# Tuning a nanobody against ribosomal protein bS16

The target is small ribosomal subunit protein bS16 from Candidatus Woesebacteria.

Target sequence: MIKIRLSRLGKRNKPFYRIVAIDESKKREGEPREVLGFWNPVKKEFKINQEKLEDWLKKGAVLNQSVKNLLGK

Starting nanobody, numbered sequentially along the chain: QVQLQESGGGSVQAGGSLRLSCVASGSISRIGLDDWYRQAPGKQRELVAGILYSGITGYGDFVKGRFTISRDNAKNTVYLQMDSLKPEDTAVYYCAALVDLGYNKYRYYWGHGTQVTVSS

Modelled complex:
């Protein structure tokens, strides 16, 4: 199953997330299939590559709860 | 199904302003992200602005503070206020919405586009 989830980056106590498509069923070390964008909670900035996100959703990818929370649903 | 309809496009002189509107209708109970995109002839579609349900906004780099996205949830309408318009802003502007269809399914819907023309 491909999930769309947040992948934490950040150094020096400054959280930063990539929004990624990743295969949860294989349980690997978090090598994502594709990076779709970012969420910066410190600066309250985001960007999402809508073309890539749309393609993954058409293929049956599922948003995980952290992404649903970011979107507001 | 969700339907999106843009309005507010037109012709304006450089330095002028326009306000675009995008009205959503249909089964729209779960819109999580609204976007504006634009496409000029011969160019790829590019992100102009996005707004999350929380009200947090994101802008394309070329915007440089000239445009403002906003949303009126009571009217199911998303706006793009465009100020200090330049000829290079000439494009077809599209709204898009990411909609929760239920059962962990999400889909983007796109409007038909509205032409913005900025003359020098």
């Amino acid at each position: 199953m491909i999930k769309i989830r947040l992948s934490r980056l950040g150094k020096r106590n400054k959280p930063f997330y990539r929004i990624v498509a990743i295969d949860e069923s294989k349980k690997r070390e978090g090598e994502p299939r594709e990076v779709l964008g970012f969420w910066n909670p410190v600066k309250k900035e985001f960007k999402i590559n809508q073309e890539k996100l749309e393609d993954w959703l058409k293929k049956g990818a599922v948003l995980n709860q952290s992404v649903k929370n970011l979107l507001g649903k | 199904q969700v339907q999106l309809q843009e309005s507010g496009g037109g012709s304006v002189q450089a330095g002028g302003s326009l306000r675009l509107s995008c009205v959503a209708s249909g089964s729209i109970s779960r819109i999580g992200l609204d976007d504006w995109y634009r496409q000029a002839p011969g160019k790829q579609r590019e992100l102009v602005a996005g707004i999350l349900y929380s009200g947090i906004t994101g802008y394309g780099d070329f915007v440089k503070g000239r445009f403002t996205i906003s949303r009126d949830n009571a009217k199911n309408t998303v706006y793009l206020q465009m100020d200090s318009l330049k000829p290079e802003d000439t494009a077809v502007y599209y709204c898009a919405a990411l909609v929760d269809l239920g059962y962990n399914k999400y889909r983007y819907y796109w409007g038909h586009g509205t032409q913005v023309t900025v003359s020098s």

All structures and binding effects here come from a structure prediction model, and none is a laboratory measurement.

## CDR1 and CDR2

What does Y53->N do in the binder's CDR2? Predicted binding is improved, and this candidate becomes the running best. The tyrosine lay against target G72 and made a backbone-to-backbone hydrogen bond with target L71. Asparagine gives up the G72 contact but still bonds to the L71 backbone, while binder L98 and Y106 now reach L71 too. Removing the ring may let the binder settle closer around that leucine.

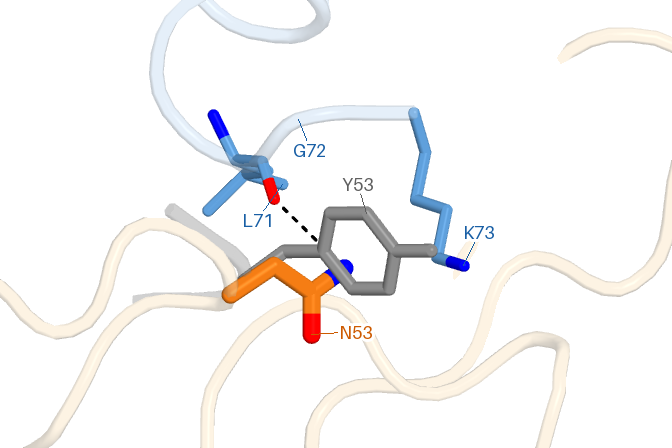
Y53->N beside target L71, G72 and K73, with the old side chain gray, the new one orange and target residues blue. Throughout, dashed lines are the polar contacts of just the one model drawn; only those that persist from model to model count as bonds in the text.

How does G32->S fare in CDR1? Predicted affinity is far lower than for the running best. The glycine only grazes target L71, yet with serine the model cannot place the binder reliably. Glycine may matter for the room it leaves or the backbone angles it allows.

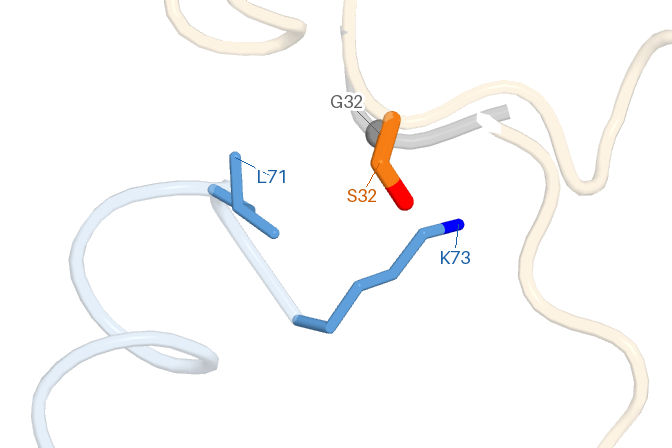
G32->S shown with target L71 and K73.

Can leucine stand in for isoleucine, with I56->L in CDR2? The predicted effect is strongly negative. Isoleucine rests against target W39, whereas leucine meets target K44 and F46 instead. Binder N53 gains a contact with target G72, but binder Y106 loses target L71. The two side chains are equally large and greasy, so the difference probably lies in where they branch.

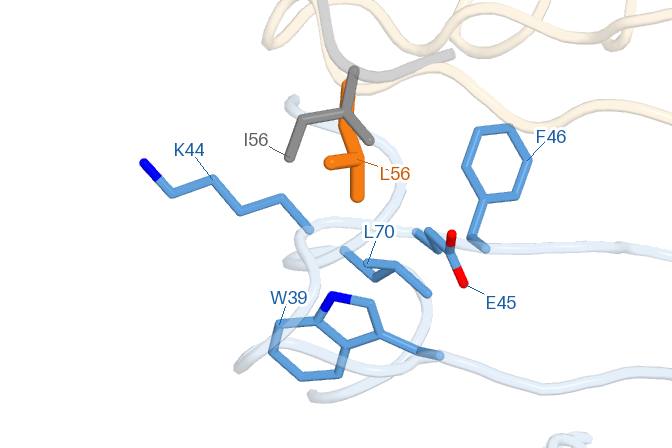
I56->L among target W39, K44, E45, F46 and L70.

What about R30->S in CDR1? By the model, this candidate is less likely to bind. The arginine touched target K73 in the starting design, but it has no consistent partner in the running best, and serine finds none either. The contacts leave this loss unexplained.

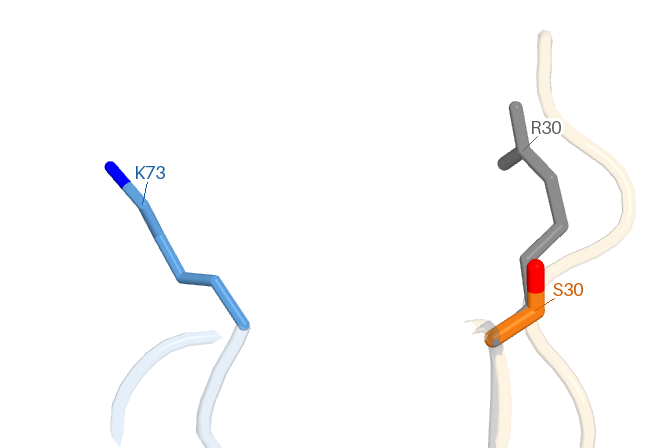
R30->S shown with target K73.

What happens with G58->L in CDR2? Predicted binding is sharply reduced. The glycine just brushes target F46, and the leucine version yields no trustworthy complex. A hydrophobic side chain might seem a natural partner for phenylalanine, but there may be no space for one.

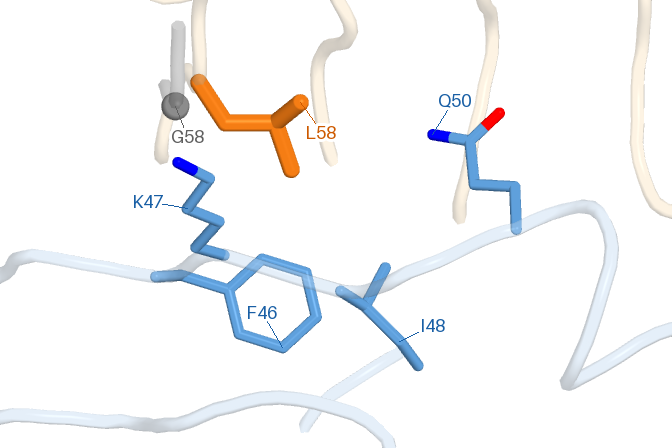
G58->L near target F46, K47, I48 and Q50.

How does an aromatic ring do in CDR1, with R30->Y? Predicted affinity is lower. Tyrosine makes a faint contact with target K73, where arginine had nothing lasting. Since serine also loses ground, arginine may contribute through its charge or the loop's shape, though the contacts cannot tell us.

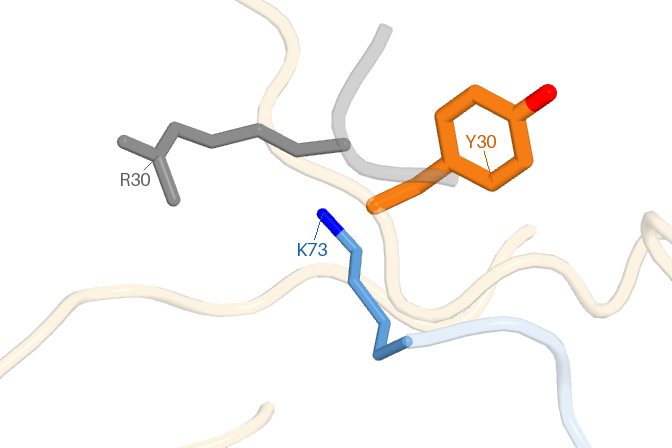
R30->Y shown with target K73.

## Around the target's L71

What does L98->W do in the binder's CDR3? The candidate is far less likely to bind, by the model. Leucine sits against target L71, near target L53, L57 and L63, and with tryptophan no dependable binding arrangement emerges. The double ring may fit poorly among these leucines.

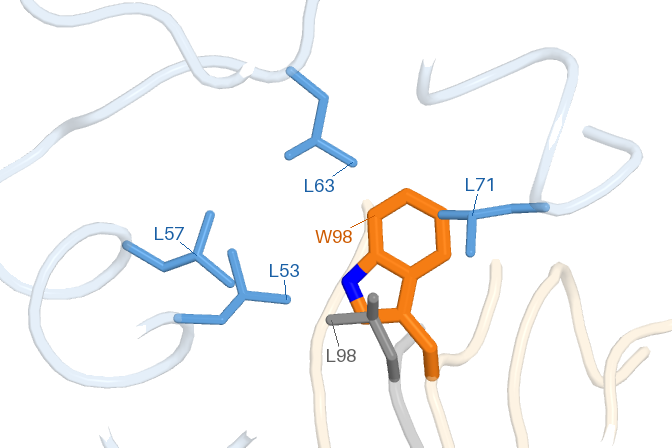
L98->W laid onto the earlier design's pose, with target L53, L57, L63 and L71.

How does N53->L compare with the running best? The predicted effect is negative. The binder's new leucine leans on target G72 and lacks asparagine's hydrogen bond to the target L71 backbone. Binder L98 and Y106 also lose L71. This resembles the original tyrosine's packing, suggesting that a hydrophobic group here keeps the binder from closing around L71.

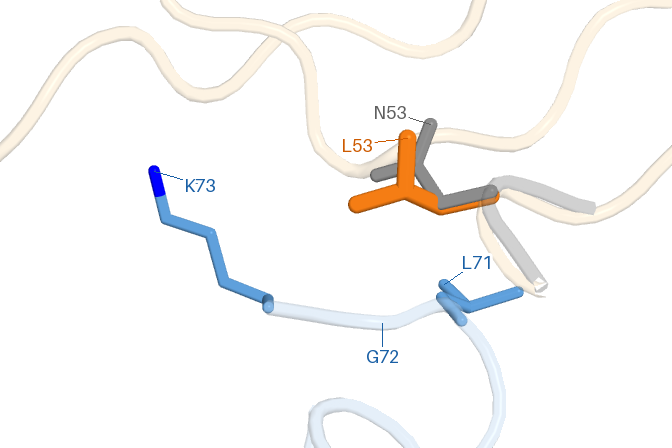
N53->L beside target L71, G72 and K73.

What follows from I56->Y in CDR2? Predicted affinity falls steeply. Tyrosine gives up the contact with target W39 and only skims target E45, and the whole binder shifts. Binder D61 loses its salt bridge to target K47, binder L98 leaves target L71, and binder N104 loses its hydrogen bond to target K68. As with leucine, a different shape at position 56 seems to unsettle distant contacts.

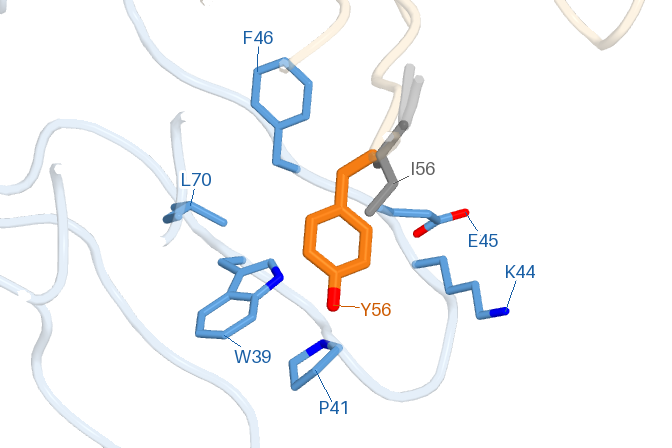
I56->Y among target W39, P41, K44, E45, F46 and L70.

And G32->W in CDR1? Predicted binding is greatly reduced. Where glycine hardly reached target L71, tryptophan spreads across target L63, K68, L71 and K73. However, binder L98 loses L71, and binder Y106 loses both K68 and L71. The ring appears to gain its contacts at CDR3's expense, and together with the serine result this suggests that position 32 is best left without a side chain.

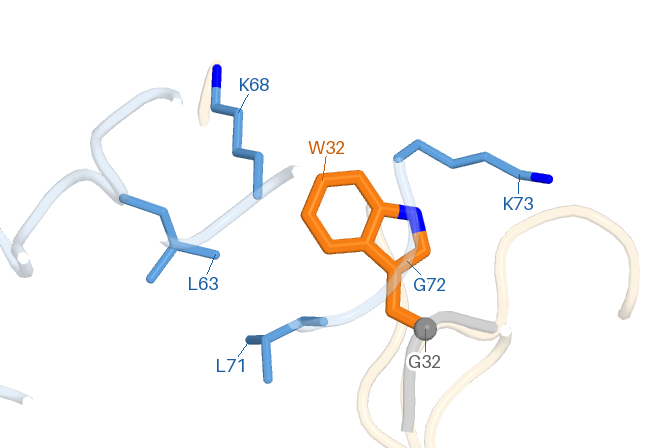
G32->W among target L63, K68, L71, G72 and K73.

What does the model make of L98->Y in CDR3? The predicted effect is again strongly negative. Leucine's contact with target L71 gives way to a complex too uncertain to interpret. Tyrosine is smaller than tryptophan, but its flat ring and polar tip may still be a poor match for this hydrophobic patch.

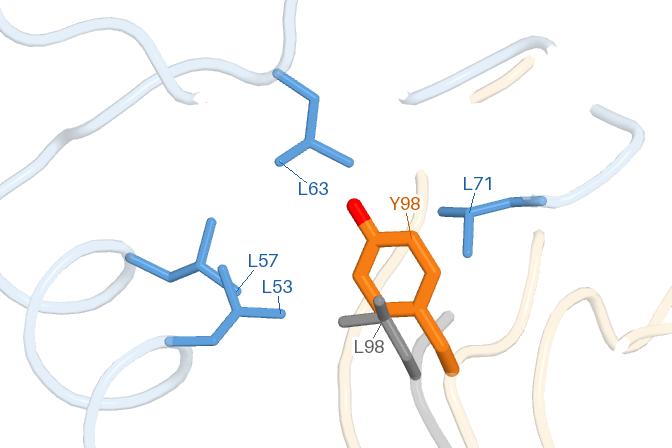
L98->Y laid onto the earlier design's pose, with target L53, L57, L63 and L71.

## Along CDR3

What comes of N104->G? Predicted affinity is higher, and the mutation joins Y53->N in the running best. Asparagine lay against target V62 and hydrogen-bonded to target K68. Glycine trades both for a backbone-to-backbone hydrogen bond with target L63. Shedding the side chain probably lets the loop approach or turn enough to pair with the target's main chain.

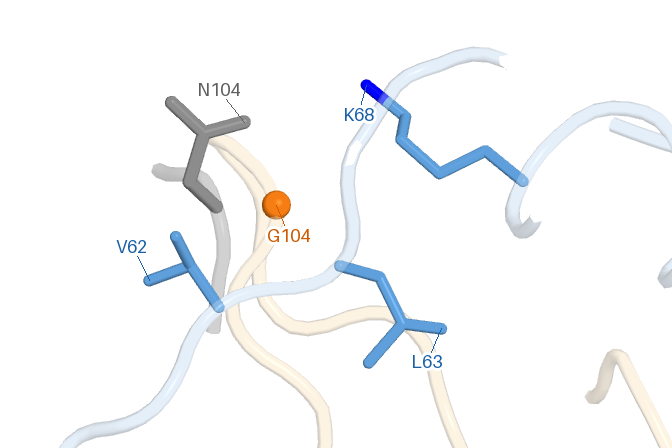
N104->G beside target V62, L63 and K68.

How does a polar side chain fare, with L98->N? Predicted binding drops far below that of the new running best. The model finds no convincing placement for the binder once the leucine facing target L71 is replaced. Asparagine is roughly leucine's size, so bulk cannot be the only issue, and its amide probably lacks partners on this nonpolar surface.

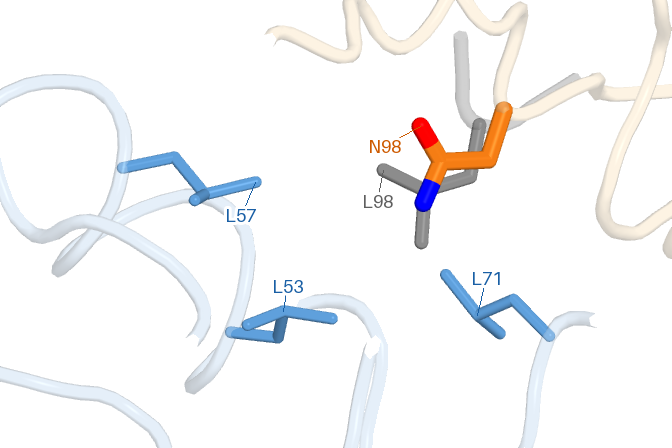
L98->N laid onto the earlier design's pose, with target L53, L57 and L71.

What about a purely hydrophobic ring, with L98->F? The model finds this candidate much less likely to bind. Again, a defined contact with target L71 is replaced by an unreliable complex. Taken together, the substitutions suggest that position 98 needs both leucine's nonpolar character and its compact, branched shape.

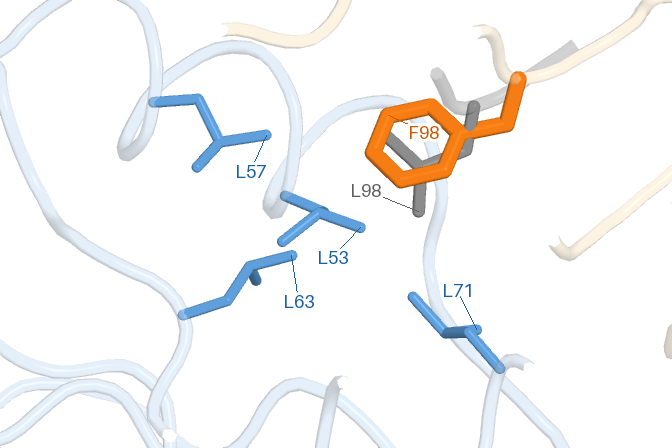
L98->F among target L53, L57, L63 and L71.

What is the effect of Y108->D? Predicted affinity is much lower. The tyrosine lies along a target helix, covering Q50, L53, E54 and L57, and with aspartate the model cannot settle on a binding mode. The mutation removes a broad packing surface and would put a negative charge near target E54, and either could be responsible.

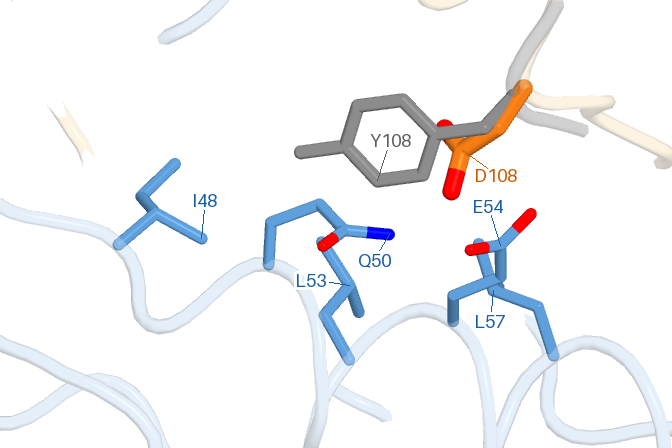
Y108->D laid onto the earlier design's pose, with target I48, Q50, L53, E54 and L57.

And another CDR3 tyrosine, with Y103->S? Predicted binding is essentially unchanged, so the running best keeps its tyrosine. Both side chains have only a glancing contact with target V62. This ring seems to sit at the margin of the interface, where its size matters little.

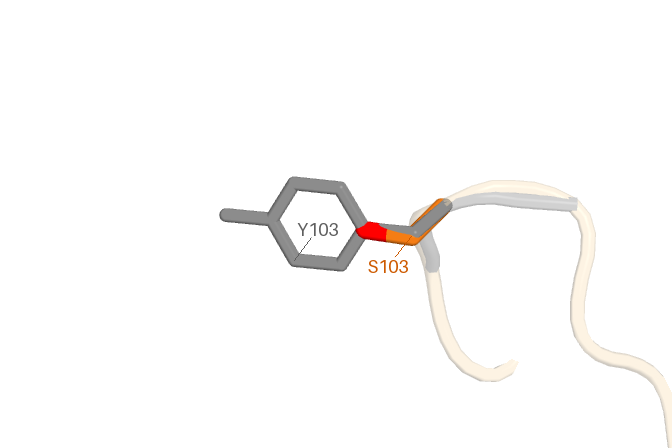
Y103->S, with no target residue close enough to be drawn.

## CDR2 and the target's C-terminus

What does S54->G do? The predicted effect is positive, and the mutation is carried into the running best. The binder's serine had no regular partner, while glycine forms backbone-to-backbone hydrogen bonds with target G72 and K73. Binder G55 and I56 add their own backbone bonds to K73, and binder L52 now rests against it. Glycine's flexibility probably lets the loop curl around the end of the target chain.

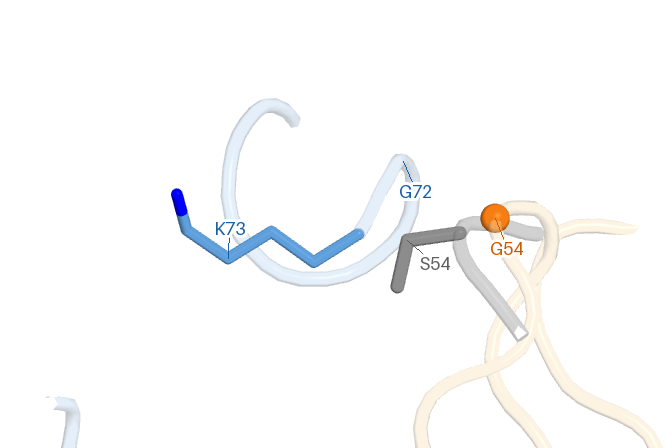
S54->G beside target G72 and K73.

How does L52->F fare in the same loop? Predicted binding is severely reduced. The leucine nestles among target F46, L70, L71 and K73, and with phenylalanine the binder's position becomes uncertain. A site enclosed by these neighbors may have no room for a larger, rigid ring.

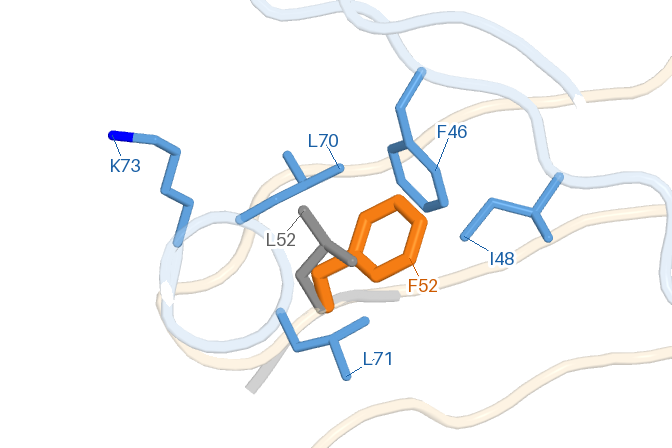
L52->F laid onto the earlier design's pose, with target F46, I48, L70, L71 and K73.

What happens with N53->R? Predicted affinity is about the same, and asparagine stays. In the current running best, binder N53 bonds backbone to backbone with target L71, and arginine preserves that bond. The position seems to accommodate polar side chains of quite different lengths, whereas the more hydrophobic tyrosine and leucine did worse than asparagine in earlier candidates.

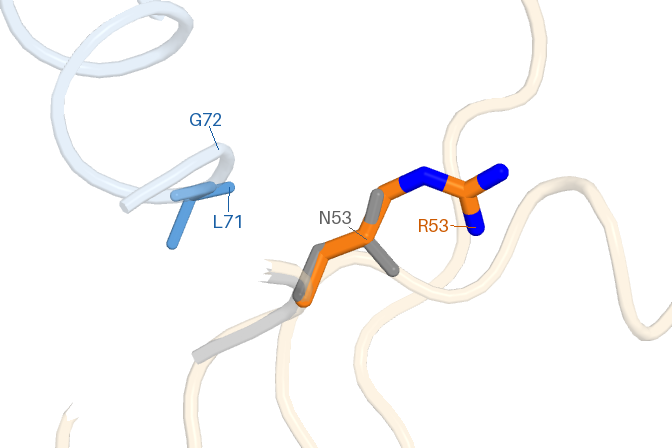
N53->R beside target L71 and G72.

## What bS16 wants from a binder

The best design overall carries Y53->N/S54->G/N104->G. Its predicted binding is greatly improved over the start, and the model is confident in its interface.

Final sequence: QVQLQESGGGSVQAGGSLRLSCVASGSISRIGLDDWYRQAPGKQRELVAGILNGGITGYGDFVKGRFTISRDNAKNTVYLQMDSLKPEDTAVYYCAALVDLGYGKYRYYWGHGTQVTVSS

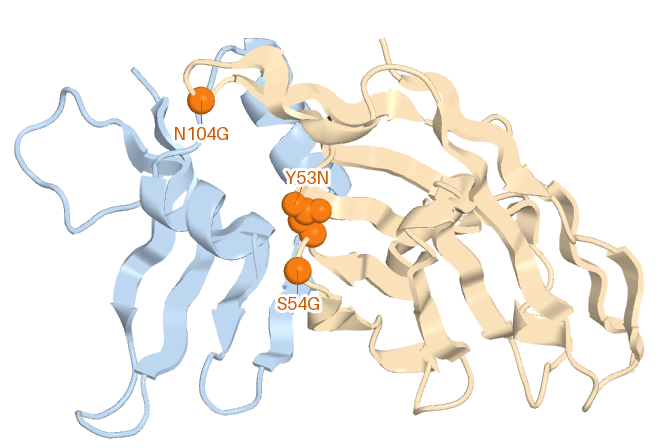
The whole final complex, with the target pale blue, the binder pale orange and the side chains that differ from the start as orange spheres.

The predictions favor a closely fitted hydrophobic core. Binder L52 and L98 meet target L71, with L52 also reaching target F46 and L70, while binder I56 covers target W39, K44 and F46. These positions prefer their original branched aliphatic side chains. Binder Y108 supplies a broad ring against target Q50, L53 and E54, and binder Y106, never mutated, spans target L57, L63, K68 and L71.

Around that core, the predictions favor backbone hydrogen bonds. Glycine at binder position 104 pairs with target L63, and glycine at 54 accompanies a run of bonds from CDR2 to target G72 and K73. Those bonds involve the very end of the modelled sequence, so they could differ if the natural chain continues. Binder position 53 suits a polar residue, asparagine or arginine, with its backbone bonded to target L71.

The framework adds contacts whose importance is untested. Binder Y37, R45 and W110 gather around target Q50, and salt bridges link binder R45 to target E51 and binder D61 to target K47.

The model argues against adding side chains at binder G32 or G58, putting aromatic rings at 52, 56 or 98, making 98 polar, or placing an acid at 108. It also prefers R30 left alone, for reasons the contacts do not reveal, while position 103 accepts serine as readily as tyrosine. Every predicted gain comes from a smaller side chain, and no candidate improves by adding bulk.